The starting design was a 63-residue, three-helix minibinder set against a DUF7587 domain-containing protein from Sordariaceae.

Target: MEPLVAPIIFNFVVPCWELPRYLYFVEHARSQTCRNNQGDFEAADLFTPLRGPMHLHQRISEHVNWAYRGPTSFISTFADDSHAMNWARQRQGPVTIHRIDTCELDDRYCWVFYASDFTQHCFESEFLFLHTIPGHAIVSTWTLGRSIRSGQRAWRPQGYY

Starting binder: MRYSKEELLREAERLAREYKRARREGDERRAARARIKAMMVLFLAYKRGAGEEVYRDYRRRLA

Backbone model:
Amino acid sequence: MEPLVAPIIFNFVVPCWELPRYLYFVEHARSQTCRNNQGDFEAADLFTPLRGPMHLHQRISEHVNWAYRGPTSFISTFADDSHAMNWARQRQGPVTIHRIDTCELDDRYCWVFYASDFTQHCFESEFLFLHTIPGHAIVSTWTLGRSIRSGQRAWRPQGYY
Amino acid sequence: MRYSKEELLREAERLAREYKRARREGDERRAARARIKAMMVLFLAYKRGAGEEVYRDYRRRLA
């Protein structure tokens, strides 16, 4: 029997009390996430095992890599709301921003990683939820109108969040 | 951390039953959610001293 998540990767989880108070999830038309009947956001991939630290590094690197188009087990969030807003303005179509209060997270079920611990090719404020963002932790949601078609030389391709 | 080993094992049992139910109904994502949560909770129980045999039994049931 193969564990879905190897115990040793728990050592890389950011303790809940060390997380920024608020994290922002930018939902747009090309987001890979879906919302379940409980209002949680789920990553596209709930099935691929995380077998150890090297595998965790590889999967996170794939998640942040603009050339990788496959499903991943992570959901990107940002601690910096002006960064989240700037990223949101660069998306096409309707964009919804969700503010997550990390004080509402249940550490039995929420494992969050700091992306900069794993790769240089991420945003400094980027935190990665493994598999789900619980809906009960989303304390604010707002929708932006049409995205602005301004200088879109963002480091990451559209659709990665 | 506020949860006892016993509370974590009770939660793992609840999630394992949900996993089996979702599997029978063909609800693949609901089954995956239950499996993920069960493994996380089980790992915490193991760290709190749940026996290796208990841990191995649940991992088998969630395969």

The binder's second helix made most of the contact. At one end, its R29 and R33 formed salt bridges with the target's E42. Further along, its I36, M40, F43 and L44 covered a largely nonpolar surface that included the target's L4, P7, F10, Y109 and W111. The first helix reached the target's R108 and Y109, while the third lay near the target's N-terminus.

Every structure and effect on binding described here was computed, not measured. Each design made swaps in the working design, the best binder up to that point, and was compared with it.

## Design 1: R29 and Y58

R29N+Y58I ranked lower, and its placement on the target was uncertain. In helix 2, R29 had paired with the target's E42 and hydrogen-bonded to the backbone of its A43 and A44. Asparagine lacks the charge and reach for that role, a plausible cause. Y58 in helix 3 had no lasting target contact, but may have supported the fold.

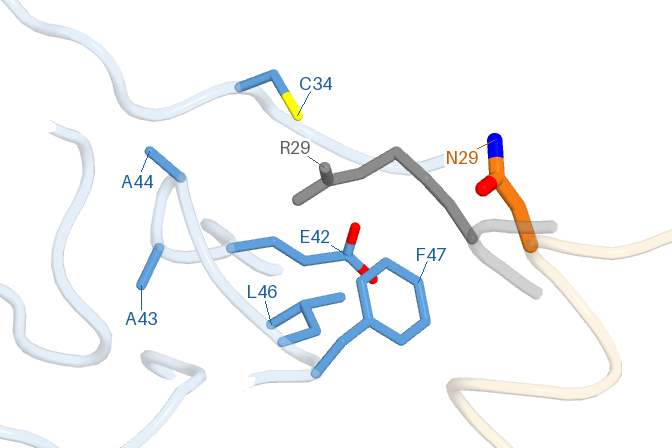
R29N near the target's E42, A43 and A44, with the old side chain gray, the new one orange and target residues blue. These views use one predicted model apiece and draw its polar contacts as dashes; the text goes by what most predictions agree on, which may be fewer bonds.

## Design 2: M40 and R60

The predicted effect of M40D+R60P was negative, with no reliable pose. M40, midway along helix 2, had rested against the target's Y109, W111 and L130, where an aspartate would probably be costly to bury. R60 had made no consistent contact, but proline could have disrupted the end of helix 3.

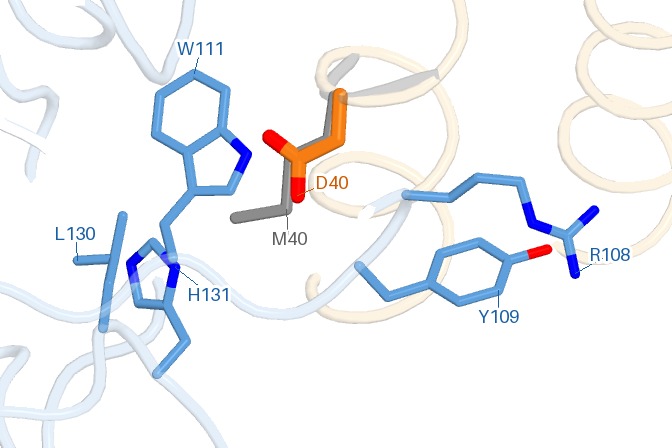
M40D, laid onto the earlier pose, beside the target's Y109, W111 and L130.

## Design 3: F43 and L44

F43Y+L44Y ranked worse and could not be docked with confidence. These helix 2 neighbors had shared the target's F10, with F43 also touching its P7 and W111, and L44 its R108. Both swaps added bulk and a hydroxyl, perhaps more than this patch could accommodate.

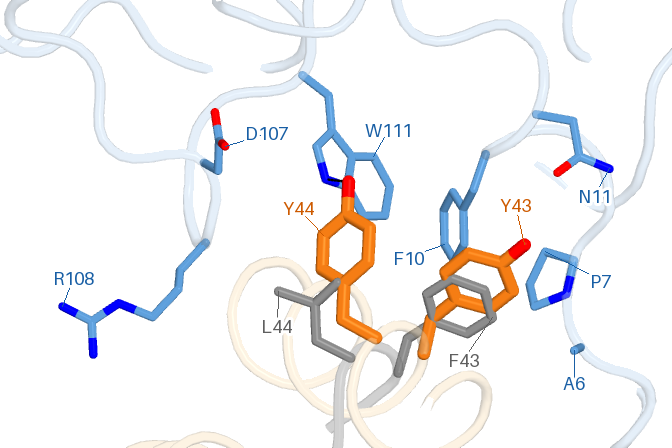
F43Y+L44Y with the target's P7, F10, R108 and W111.

## Design 4: E28 and M40

E28D+M40R was computed to be unfavorable, and the binding arrangement became doubtful. E28, early in helix 2, had leaned on the target's F47, which a shorter acid might not reach. Arginine at 40 brought a charge to the target's Y109, W111 and L130, as aspartate had, suggesting that this site suited neither sign.

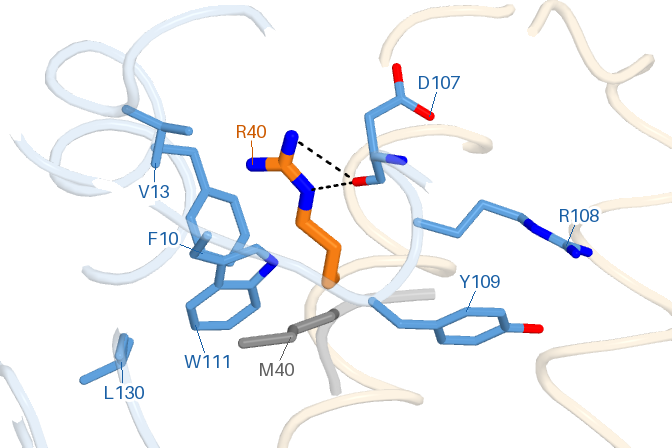
M40R among the target's Y109, W111 and L130.

## Design 5: E11 and L44

E11Q+L44E was expected to hurt, and no dependable pose emerged. In helix 1, E11 had hydrogen-bonded to the target's Y109, something glutamine could in principle still do without the charge. L44E put an acid where leucine had met the target's F10 and R108. Lost nonpolar contact was a possible cause, though the swaps were not separated.

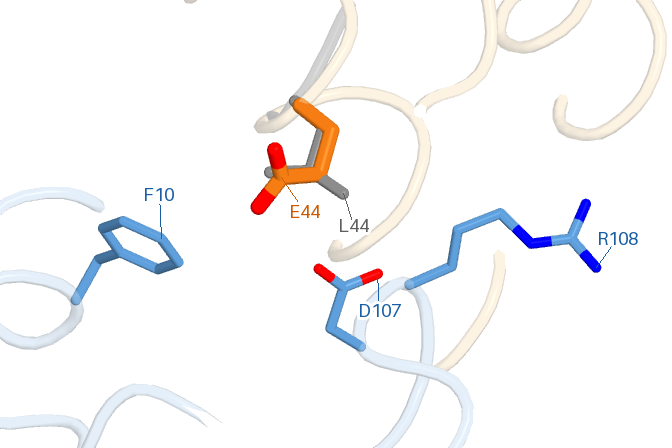
L44E, laid onto the earlier pose, near the target's F10 and R108.

## Design 6: I36 and A63

I36T+A63V ranked higher and became the working design. In helix 2, I36 had touched the target's L4, L46 and H131, whereas threonine kept only H131. The C-terminal residue lost its contact with the target's M1, and the binder's R59 gained one with the target's L4. A smaller, hydroxyl-bearing side chain may have suited the histidine, but the contacts did not clearly explain the gain.

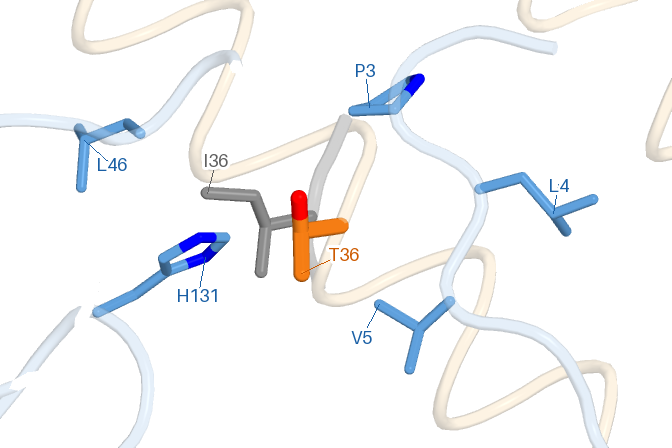
I36T with the target's L4, L46 and H131.

## Design 7: M40 and L44

M40E+L44V ranked far lower, leaving the pose unresolved. M40 had been lying against the target's Y109 and W111, and L44 against its R108. Glutamate is about as long as methionine, so charge seemed a likelier problem than reach. Valine, shorter than leucine and less suited to a helix, may have added to the loss.

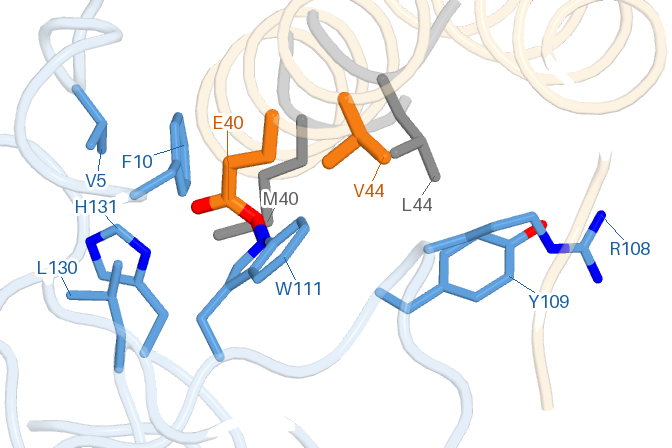
M40E+L44V with the target's R108, Y109 and W111.

## Design 8: Y3 and R59

Y3F+R59S left the ranking about unchanged and was not adopted. In the binder's N-terminal loop, phenylalanine met the target's R108 as tyrosine had, so the hydroxyl appeared dispensable. Position 59 in helix 3 traded the target's L4 for its P3. New contacts, including backbone hydrogen bonds from the binder's R35 and Y55 to the target's L46 and V5 respectively, brought no net benefit.

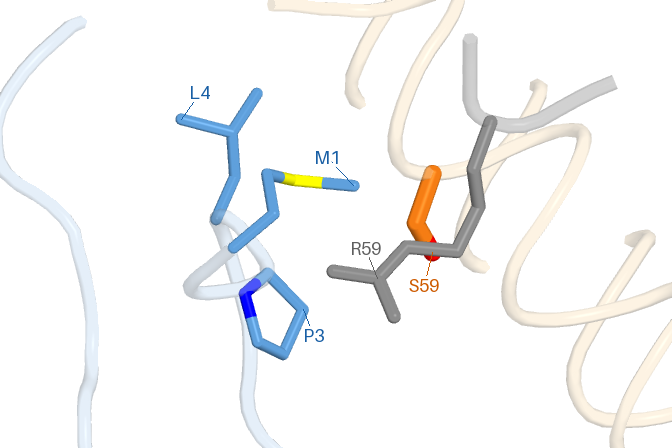
R59S beside the target's M1, P3 and L4.

## Design 9: E28 and K37

For E28T+K37Q, the predicted effect was strongly negative, and the binder had no convincing placement. These helix 2 residues had lain against the target's F47 and Y109 respectively. Long polar side chains can cover aromatic rings with their carbon stems, and shortening them may have weakened that cover.

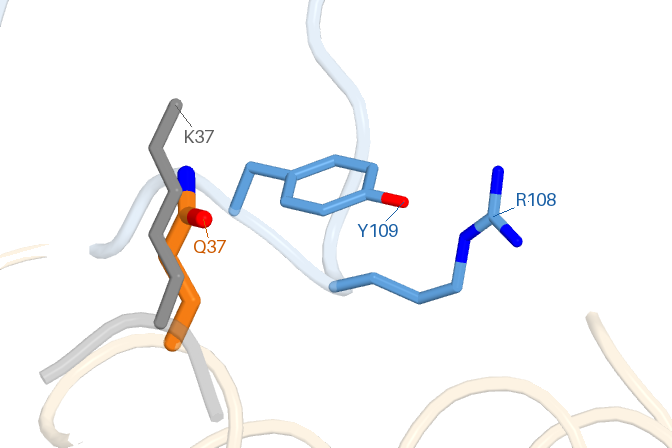
K37Q near the target's R108 and Y109.

## Design 10: R35 and V41

R35S+V41A, both in helix 2, was computed to be roughly neutral and was not kept. Serine touched the target's M1, where arginine had held no regular contact, while alanine gave up valine's contacts with the target's R108 and Y109. Elsewhere, the binder's M39 reached the target's P3 and its K47 left the target's F10, among other shifts. Gains and losses may have balanced.

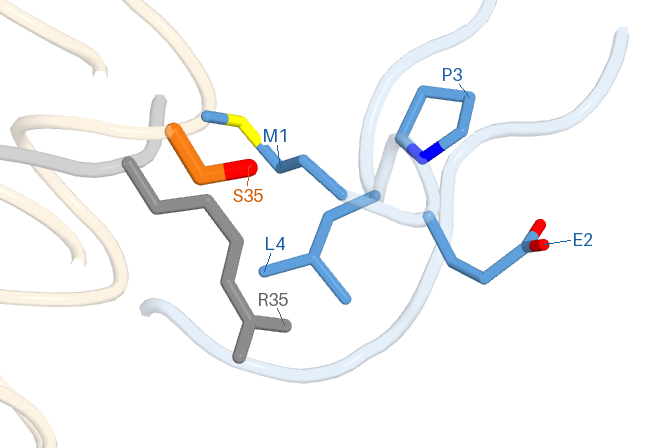
R35S beside the target's M1, E2, P3 and L4.

## Design 11: R33 and R35

R33L+R35K ranked about level with the working design, which stayed in place. Leucine lost R33's salt bridge to the target's E42 and found no other partner, while lysine reached the target's M1. The binder's R29, T36 and M39 gained contacts, and its K47 and R59 lost some. This salt bridge on helix 2 therefore appeared expendable, at least in this combination.

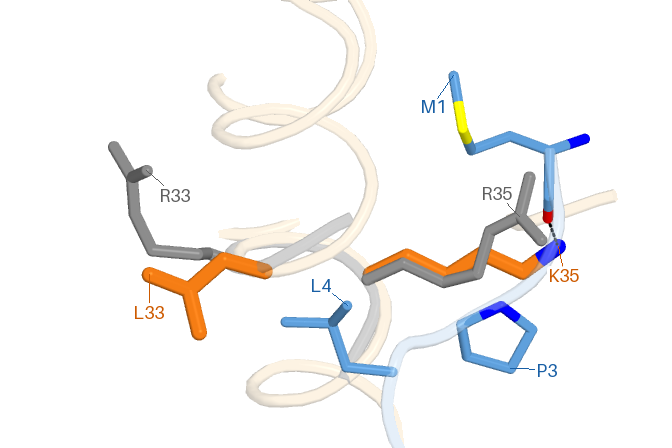
R33L+R35K, with the old binder laid onto the new pose, and the target's M1, P3 and L4.

## Design 12: K37 and L44

K37T+L44Y was expected to hurt greatly, and its pose was unreliable. Threonine probably could not replace the long stem of K37 against the target's Y109, and tyrosine may have crowded the space L44 occupied beside the target's R108. Both positions had changed in earlier lower-ranked designs, but never alone.

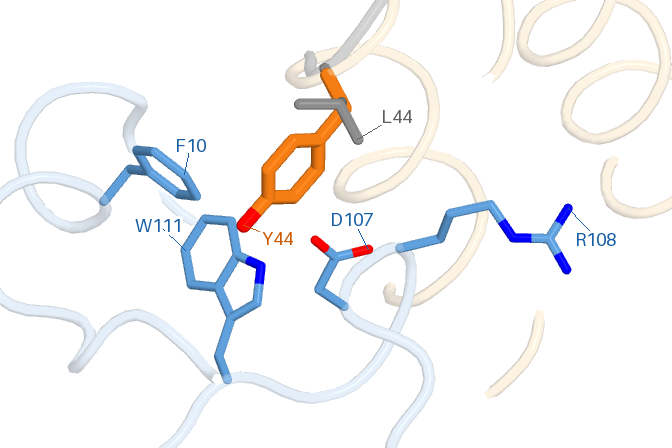
L44Y, laid onto the earlier pose, near the target's F10, R108 and W111.

## Design 13: R29 and A32

R29L+A32W ranked much worse, with no trustworthy model of the complex. Leucine, like asparagine before it, could not reproduce R29's salt bridge to the target's E42. One helical turn away, A32 had fitted against the target's L46 and F47, where tryptophan may have forced the surfaces apart.

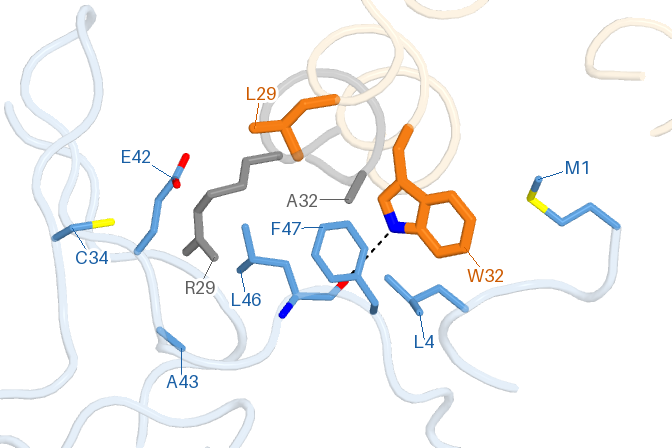
R29L+A32W with the target's E42, A43, L46 and F47.

## Design 14: Y3 and F43

Y3F+F43A ranked far higher and became the working design. F3 retained the contact with the target's R108. F43 had been touching the target's P7 and F10, yet the much smaller alanine reached its A6 and W111 as well. The binder's Y46 also gained the target's P7, and its K47 hydrogen-bonded to the target's N11, although its R59 left the target's L4.

Removing the ring probably let helix 2 settle closer, consistent with the lower rank of the design carrying tyrosine there. Y3F had earlier appeared in a neutral pair, which pointed toward F43A without isolating it.

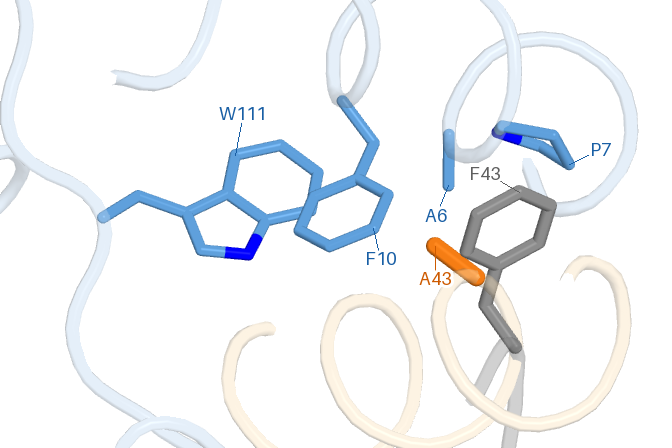
F43A against the target's A6, P7, F10 and W111.

## Design 15: L8 and R59

The predicted effect of L8F+R59Y was negative. L8 in helix 1 had touched the target's R108, and phenylalanine did not maintain that contact. Tyrosine at 59 reached the target's M1, where arginine had only grazed its P3. The new contact at the edge apparently did not offset a poorer fit in helix 1.

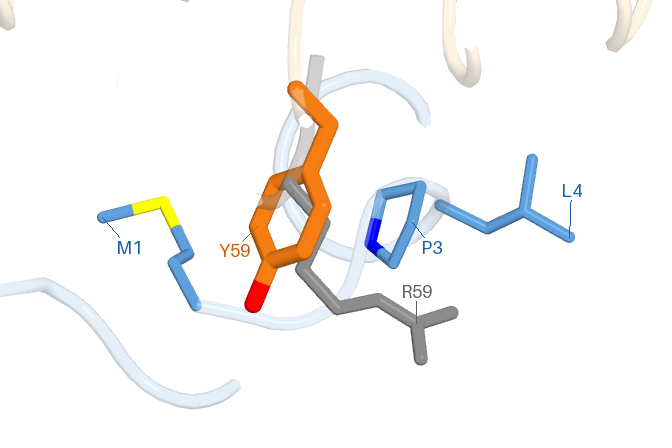
R59Y near the target's M1, P3 and L4.

## Design 16: E11 and R59

E11V+R59E was computed to be highly unfavorable, and the binder's position was left in doubt. Valine could not supply E11's hydrogen bond to the target's Y109 and, like glutamine, removed a negative charge near its R108. R59 had only brushed the target's P3, so its contacts said little about the effect of reversing its charge.

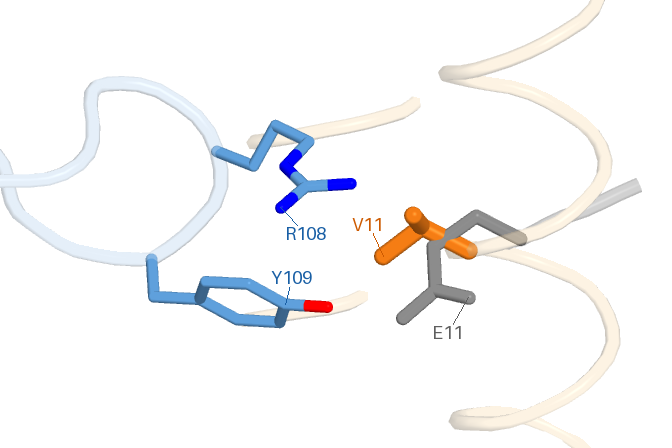
E11V beside the target's R108 and Y109.

## Design 17: R33 and Y55

R33N+Y55Q ranked far worse and yielded no credible pose. Asparagine removed the charge that had paired with the target's E42, but so had leucine in a neutral design. Suspicion thus fell more on Y55 in helix 3, whose ring had covered the target's L4 and P7, a nonpolar surface less suited to glutamine.

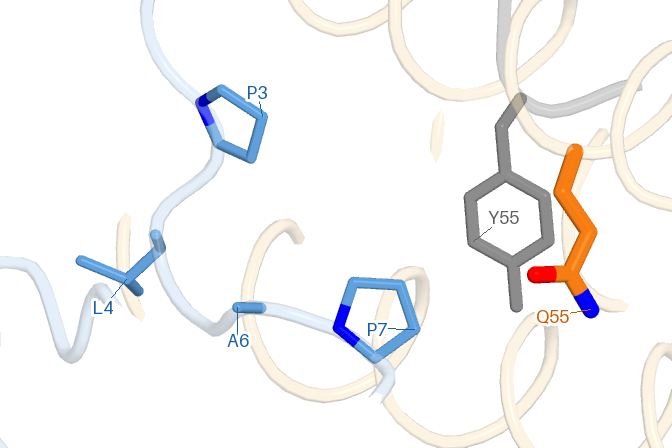
Y55Q with the target's L4, A6 and P7.

## Design 18: E11 and R59

E11D+R59M ranked better and was adopted. Aspartate kept the hydrogen bond to the target's Y109 and added a salt bridge to its R108, while methionine gave up arginine's faint touch on the target's P3. The binder's R14 also hydrogen-bonded to the target's Y109, and its M39 met the target's A6 and W111. The shorter acid may have positioned its charge better, though R59M could have contributed indirectly.

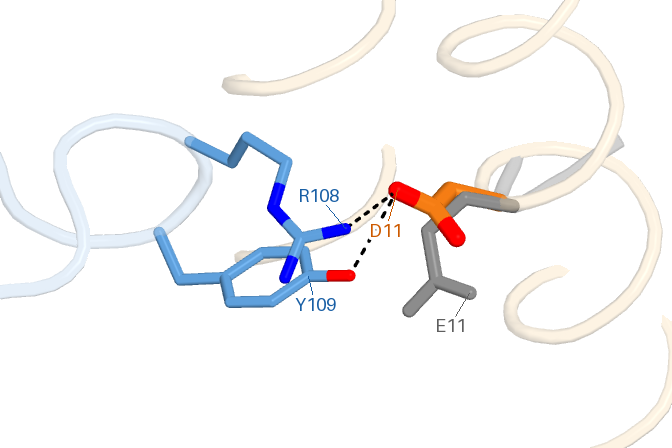
E11D beside the target's R108 and Y109.

## The resulting binder

The best design overall carried Y3F+E11D+I36T+F43A+R59M+A63V. It ranked far higher than the start, and its interface was predicted with confidence.

Final binder: MRFSKEELLRDAERLAREYKRARREGDERRAARARTKAMMVLALAYKRGAGEEVYRDYMRRLV

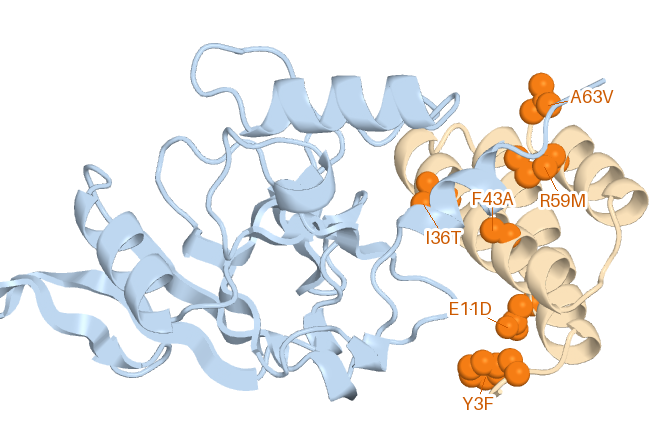
The final complex, with the target pale blue, the binder pale orange and side chains that differ from the start as orange spheres.

## What the target favored

Because swaps came in pairs, preferences at single positions remained inferences. The predictions favored a close-fitting second helix, with small residues at 32, against the target's L46 and F47, and at 43, against its A6, P7, F10 and W111. They favored methionine at 40 on the target's Y109, W111 and L130, leucine at 44 by its F10, and threonine at 36, which in the final model hydrogen-bonded to its H131.

Around this center, they favored arginine at 29 for the target's E42, a long lysine at 37 along its Y109, and a short acid at 11 for its R108 and Y109. Leucine at 8 appeared to suit the target's R108, and tyrosine at 55 its L4 and P7. Binder positions 35, 41 and 59, and sometimes 33, accepted certain changes.

The predictions argued against any charge at 40, bulky rings at 8, 32, 43 or 44, shortening 37, and losing the charge at 11 or 29.